# Shaping a minibinder against a bacterial HD domain protein

The target is a bacterial HD domain-containing protein: MGSNIQQKELVLATESFIRQHFAADSSGHDWWHIHRVRNMAVHLGKKEGGDLFLIEMAALLHDLDDWKLGNGENTSKTKSWLKQISIDKKDADKIEQIIEQVSFKGAGVETKADSLEAQIVQDADRLDAIGAIGIARTFAYGGNKGRLLHHPDIEPQLHNSFEEYKKTTAPTINHFYEKLLLLKDRMNTKAAQEIAEERHRFMEDFLAQFFLEWDCKK

The starting design is a 93-residue minibinder: MNVDSFTDEELYEMYKKYTKKAMKEFQELLKEEGLTPANISELSGDKSDPYMDAEDVFLFFLLKVVGEDFPGLNLKQVSRLVSLVFKAGRKRN

Co-folded model of the target and the binder:
């Protein structure tokens, strides 16, 4: 009983901290991503099981260090926050472990110790990249980088080296083939797979319509 | 070539082969750069780049190693093949 009340208080404090942290960044981006990922992670957790407190805390904190690790200090902002709110040591260790596992997931790195909670947060983060919001995010980022929406004379191309990939200014539509259309089959949980298949179908429909309009066939 | 004509067994063998090969190349890049998956976005020269995370870079290597064995396929065709390969791996895992 008391631990549930304490857990709710820790989540609210963490949410306030994260909102303030990313609002102080002049870009203002990433809070709404974190909000969506946290909501999806809790939704998935209710369907798959797992510790909803650890899931929600890890989801709220998952971008905190990833965004700022370039300073060379080994003092994690996540670790500092968890210490500041006096969270139980065992819970802090589990949350940090979940976040580390989430950071490694995209590399295909062996993570056999992945908890259900880490799988859920990873799935929630991947889901935010696809579907209607994923499409919008992809084109917003491409526009910010000066990428064209599409160029009919620039075929989506395989890159021969990482240097070529890193320097690419290919049209934003290519990103669908480089990542977005691959994500539904990288989900860990059944609940996330079902949602991803729907979001994937939406993206396929978007692309079909996009090219029909481009060619004046709709 | 029709990438949809591969059998489930062929696709699963490709899953094992190409994820291992892509992981090797990805790990070699991390070692050369002195990075981990958690900070690989630094390679973009834009630490705020939300599209240069560990998954982006791993998928680049996966598409590359598959494309090397199927040089007549373009990105769309290789991407389709990789999707089928992942699906086969997911069923078996």
């Amino acid at each position: 009983m008391g631990s549930n009340i304490q857990q709710k208080e820790l989540v609210l404090a963490t949410e306030s901290f994260i909102r303030q942290h990313f609002a102080a960044d002049s870009s203002g981006h990433d809070w709404w991503h974190i909000h969506r990922v946290r909501n999806m992670a809790v939704h998935l957790g209710k369907k798959e099981g797992g510790d909803l407190f650890l899931i929600e805390m890890a989801a709220l904190l998952h971008d905190l260090d990833d965004w700022k690790l370039g300073n060379g200090e080994n003092t994690s902002k996540t670790k500092s926050w968890l210490k500041q709110i006096s969270i139980d040591k065992k819970d802090a260790d589990k949350i940090e472990q979940i976040i580390e596992q989430v950071s490694f997931k995209g590399a295909g790195v062996e993570t056999k110790a992945d908890s259900l909670e880490a799988q859920i947060v990873q799935d929630a983060d991947r889901l935010d990249a696809i579907g209607a919001i994923g499409i919008a995010r992809t084109f917003a980022y491409g526009g910010n980088k000066g990428r064209l929406l599409h160029h009919p004379d620039i075929e989506p191309q395989l890159h021969n080296s990482f240097e070529e990939y890193k320097k690419t200014t290919a049209p934003t539509i290519n990103h669908f083939y480089e990542k977005l259309l691959l994500l539904k089959d990288r989900m860990n949980t059944k609940a996330a797979q079902e949602i991803a298949e729907e979001r994937h179908r939406f993206m396929e429909d978007f692309l079909a319509q996009f090219f029909l309009e481009w060619d004046c066939k709709k | 070539m029709n990438v949809d004509s591969f059998t489930d067994e062929e696709l699963y063998e490709m899953y094992k082969k190409y994820t291992k090969k892509a992981m090797k190349e990805f790990q070699e890049l991390l070692k050369e750069e002195g990075l981990t998956p958690a900070n690989i976005s630094e390679l973009s020269g834009d630490k705020s780049d939300p599209y240069m995370d560990a998954e982006d870079v791993f998928l680049f290597f996966l598409l590359k190693v598959v494309g090397e064995d199927f040089p007549g396929l373009n990105l769309k065709q290789v991407s389709r093949l990789v999707s089928l390969v992942f699906k086969a791996g997911r069923k078996r895992n």

The site centres on a helical stretch of the target where nonpolar L182 lies between positively charged K179 and R186. Binder helices 3 and 4 cover this stretch, while helix 1 and the loops reach the surrounding surface. All structures and binding changes described here are computed predictions, not measurements.

## Helices 3 and 4 at the centre

Round 1 makes the swap F86L in helix 4, where the phenylalanine rests against target D185 and R186. Predicted binding is improved, and F86L is carried forward. Leucine keeps the contact with R186, and its smaller, more flexible side chain may fit more comfortably beside the arginine.

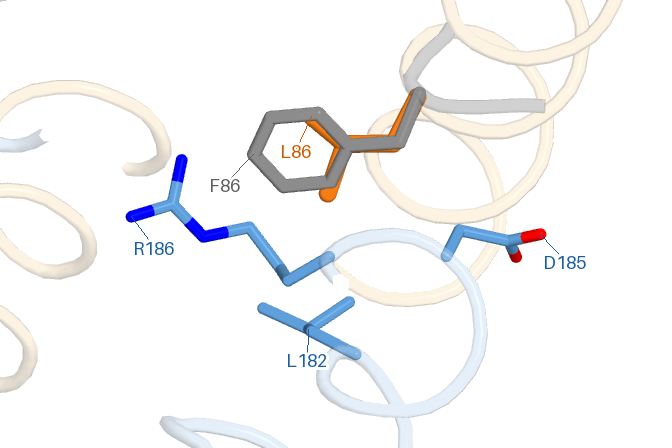
F86L beside target L182, D185 and R186, with the old side chain gray, the new one orange and target residues blue. Only one of the repeated predictions is pictured each time, with dashes for its possible hydrogen bonds; the text counts only contacts that most of the models share.

Round 2 tries L86V, shortening the side chain that meets target R186. Predicted binding is reduced, so leucine stays. Valine touches target D185 instead, suggesting that this position needs enough length to reach R186 without the bulk of a ring.

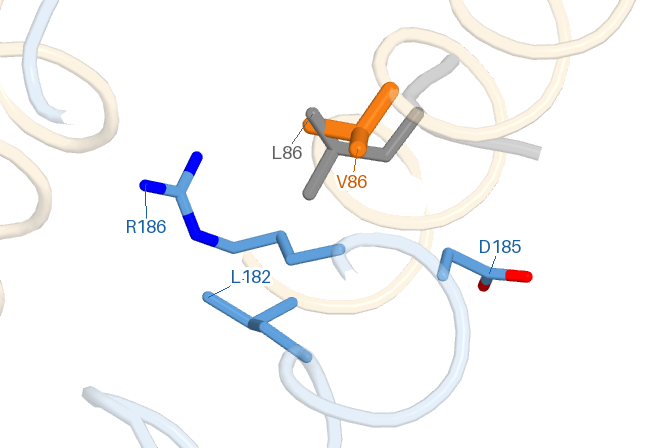
L86V with target L182, D185 and R186.

In round 3, D56S replaces a helix 3 aspartate that forms a salt bridge with target K179. The swap improves predicted binding and is kept. Serine hydrogen-bonds to the same lysine. Since binder D53 already pairs with K179, a small neutral partner may avoid crowding negative charges together.

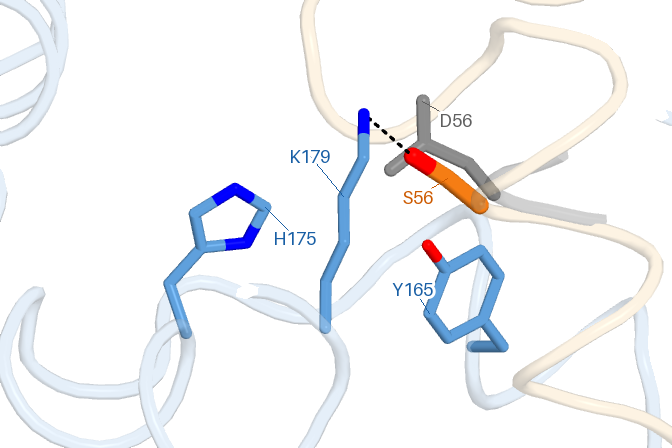
D56S with target Y165, H175 and K179.

One turn along, binder L59 lies against target K179 and L182, and round 4 tests L59E. Predicted binding is greatly reduced. Glutamate gains a salt bridge to target R186, but this probably cannot repay the cost of stripping water from a charge beside L182.

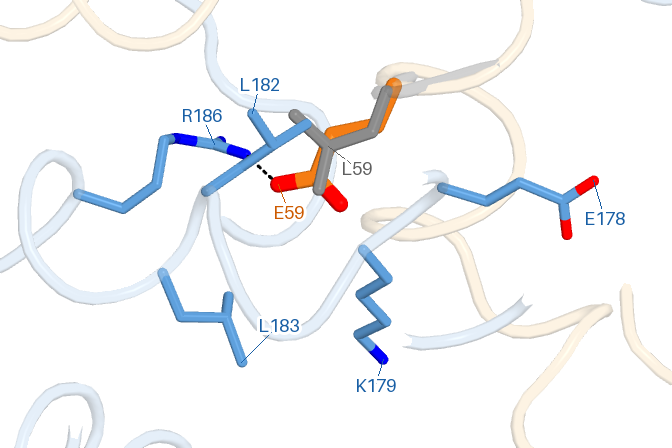
L59E among target E178, K179, L182, L183 and R186.

## Nonpolar contacts of helices 1 and 4

Round 5 makes L29V in helix 1, where leucine touches target F162. Predicted binding is unchanged. Valine still reaches the ring, which seems to be enough. As in every tie, the best design so far stays as it is.

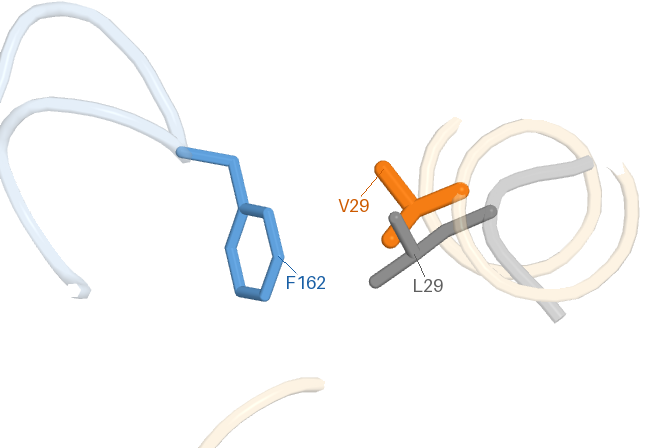
L29V beside target F162.

Round 6 introduces V82Y at a helix 4 position seated against target L182. The result is a large reduction in predicted binding, and valine is retained. Tyrosine hydrogen-bonds to target R186 but gives up the L182 contact. Binder loop residues 48 to 50 also lose contacts, so the large ring may shift the whole binder.

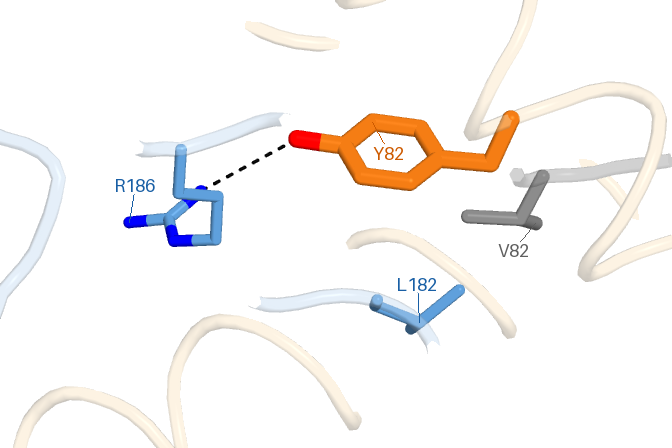
V82Y with target L182 and R186.

Near the start of helix 4, binder L75 touches target P156, Q157, N174, Y177 and E178. Round 7 tries L75N, which leaves predicted binding about the same. Asparagine contacts target P156 and L158, and its hydrogen bond to the P156 backbone may offset the lost packing.

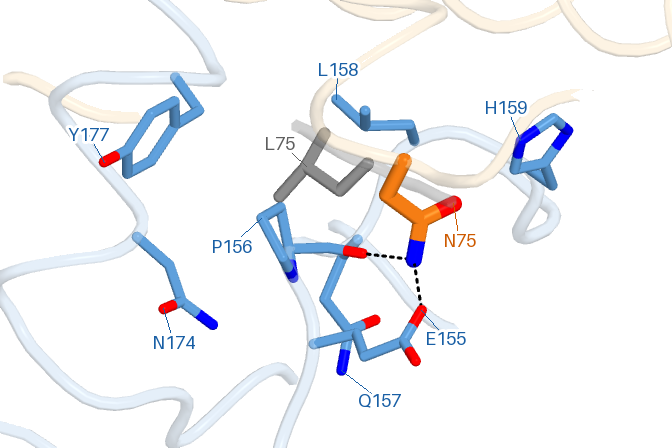
L75N with target P156, Q157, L158, N174 and Y177.

## The loop before helix 3

Round 8 combines M23D/K47P/S48K. In helix 1, M23 touches target G108 and V109. In the loop, K47 pairs with target D66 and touches W67, while S48 hydrogen-bonds to the backbone of target S27 and meets G28 and H29. Predicted binding is unchanged, and the swaps are not kept.

Binder D23 now hydrogen-bonds to the backbone of target A107, P47 still touches target W67, and K48 takes over the salt bridge to target D66. Gains and losses may cancel, but the individual effects cannot be separated here.

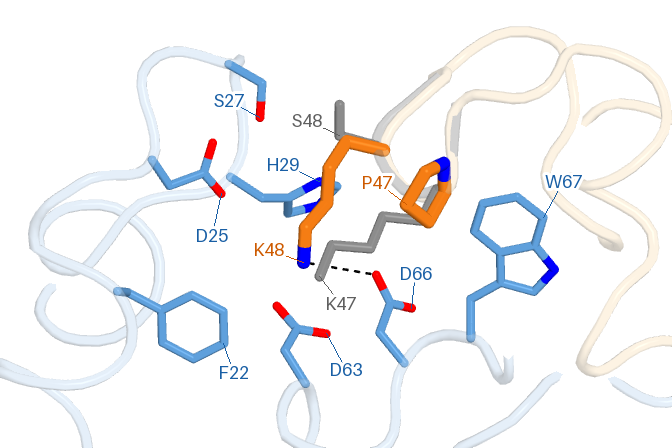
K47P/S48K near target S27, H29, D66 and W67.

Round 9 changes only the serine beside target S27, G28 and H29, with S48D. Predicted binding holds steady. Aspartate loses those contacts and sits near the like charge of target D30. The contacts do not explain why this carries no clear penalty.

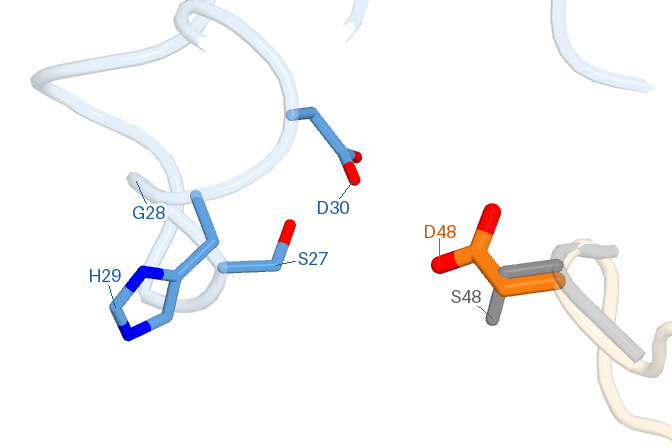
S48D with target S27, G28, H29 and D30.

## Along helices 3 and 4

Round 10 tests R90Q at the end of helix 4. The arginine forms a salt bridge with target D185 and a hydrogen bond with Q193, but lies near the target's positive K184. There is no clear change in predicted binding. Glutamine hydrogen-bonds to the backbone of target D185 and M187, which, with less repulsion, may make up for the salt bridge.

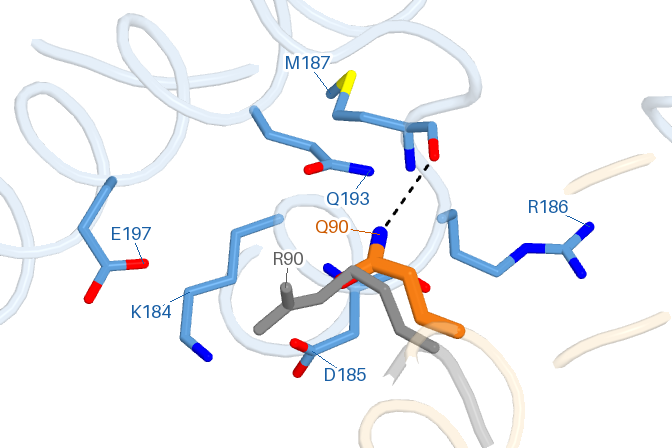
R90Q with target K184, D185, M187 and Q193.

Round 11 combines S56I/V78F/S83V. Binder S56 hydrogen-bonds to target K179, V78 meets target L158, and S83 only grazes target L181, L182 and D185. Predicted binding is sharply reduced, and the set is dropped. The variant cannot be placed reliably on the target, so its contacts are unknown. Added bulk or loss of the serine's bond to K179 could be responsible, but no single swap can be blamed.

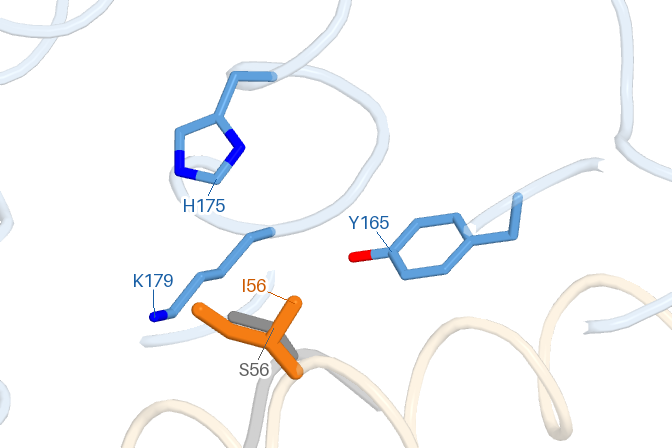
S56I laid onto the earlier design's pose, with target Y165, H175 and K179.

Round 12 makes S83K alone, at the same light contact with target L181, L182 and D185. Predicted binding is unchanged. Lysine reaches target H200 but also approaches positive K184, and the two effects may balance.

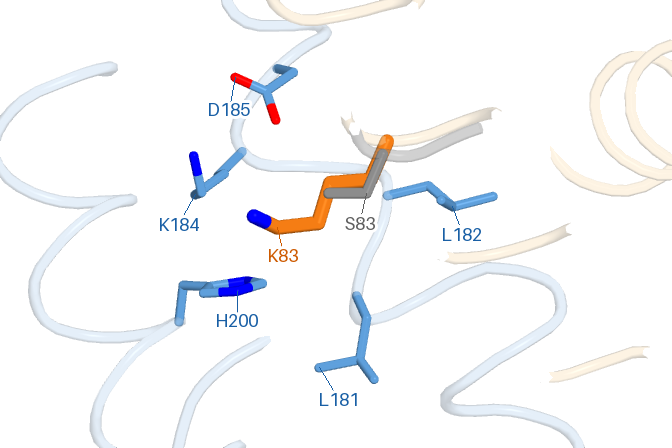
S83K with target L181, L182, K184, D185 and H200.

## Polar contacts of the loop and helix 3

Round 13 isolates S48K, again replacing the serine that meets target S27, G28 and H29. Predicted binding stays level, although lysine forms salt bridges with target D25 and D30. Serine, aspartate and lysine all fare alike here, perhaps because water screens charges around this loop.

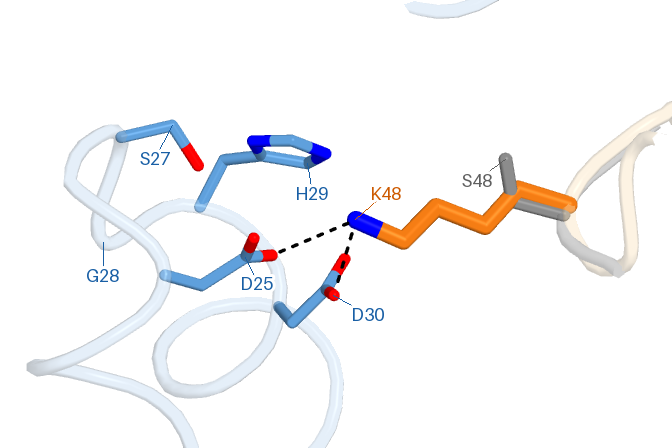
S48K with target D25, S27, G28, H29 and D30.

In helix 3, binder E55 forms salt bridges with target R126 and R186 and touches K179 and L183. Round 14 tries E55S. This reduces predicted binding, so glutamate stays. Serine offers only a hydrogen bond to R186, and probably lacks the reach and charge to engage both arginines.

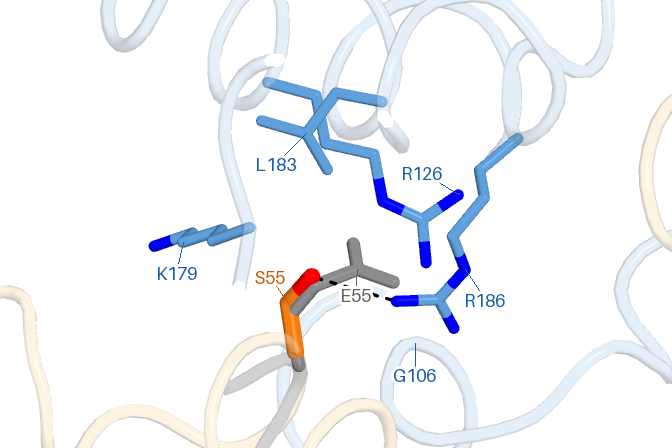
E55S with target R126, K179, L183 and R186.

## Helix 2 and the edges of the site

Round 15 combines P37A/S41W/K76Y. Loop residue P37 rests on target F104 and A107, S41 in helix 2 brushes target W67, and K76 in helix 4 lies against target Y177. Predicted binding is improved, and all three swaps enter the best design so far.

Alanine keeps the contact with target F104. Tryptophan lies against target D66 and K68 and hydrogen-bonds to the D66 backbone, while tyrosine touches target P156 as well as Y177. The rings plausibly cover more surface at the edges, though the credit belongs to the set.

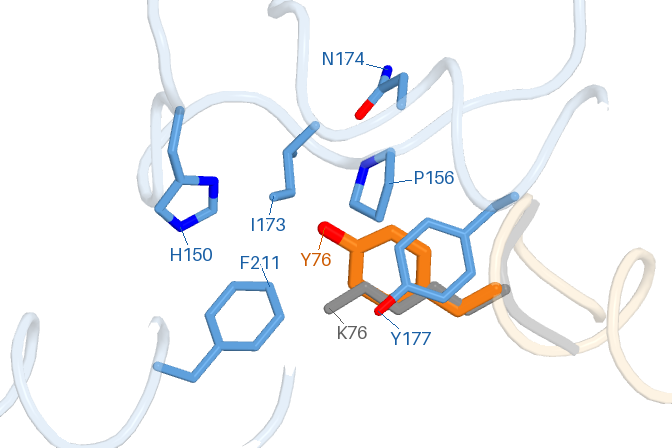
K76Y with nearby target residues, including P156 and Y177.

Round 16 makes E42H in helix 2, where glutamate touches target K68. Predicted binding is unchanged, and E42 remains. Histidine touches the same lysine, suggesting that this contact does not depend on a negative charge.

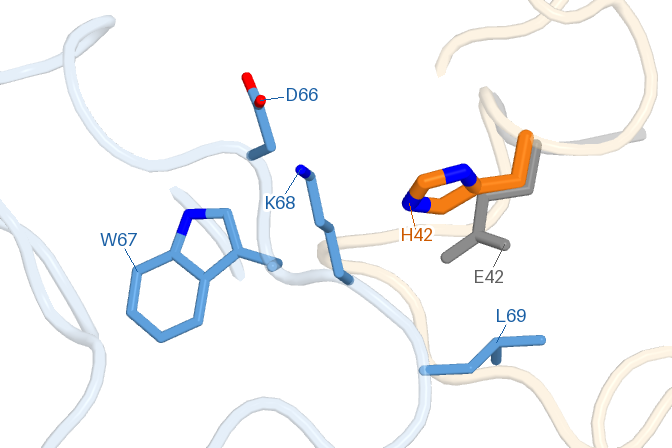
E42H with target D66, W67, K68 and L69.

## The interface as a whole

The best design overall carries P37A/S41W/D56S/K76Y/F86L, and its predicted binding is greatly improved over the start: MNVDSFTDEELYEMYKKYTKKAMKEFQELLKEEGLTAANIWELSGDKSDPYMDAESVFLFFLLKVVGEDFPGLNLYQVSRLVSLVLKAGRKRN

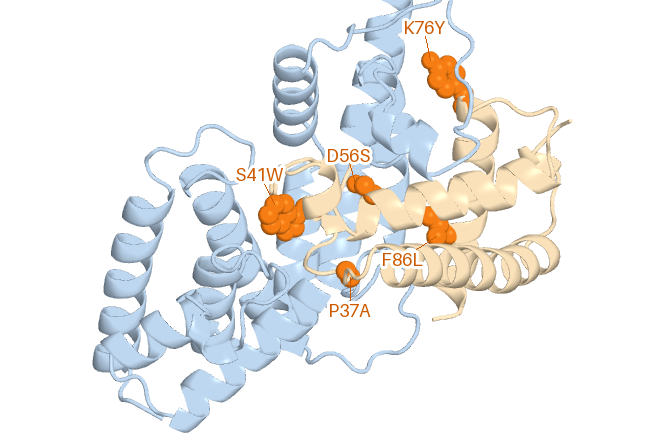
The final complex, with the target pale blue, the binder pale orange and side chains that differ from the start as orange spheres.

The predictions favor a closely fitted nonpolar centre on binder helices 3 and 4: leucine at 59, compact valine at 82 and leucine at 86, all gathered around target L182. Beside it, they favor glutamate at binder position 55 to span target R126 and R186, and a small neutral hydrogen-bonding residue at 56 facing target K179. At the edges, aromatic residues at binder positions 41 and 76 are favored together with alanine at 37. Binder positions 29, 42, 48, 75, 83 and 90 tolerate the single swaps tried.

The changes to avoid in the binder are a negative charge at 59, a large ring at 82, and shorter side chains at 55 or 86. On this target, a new salt bridge or hydrogen bond is not predicted to compensate for disturbing the packing around L182.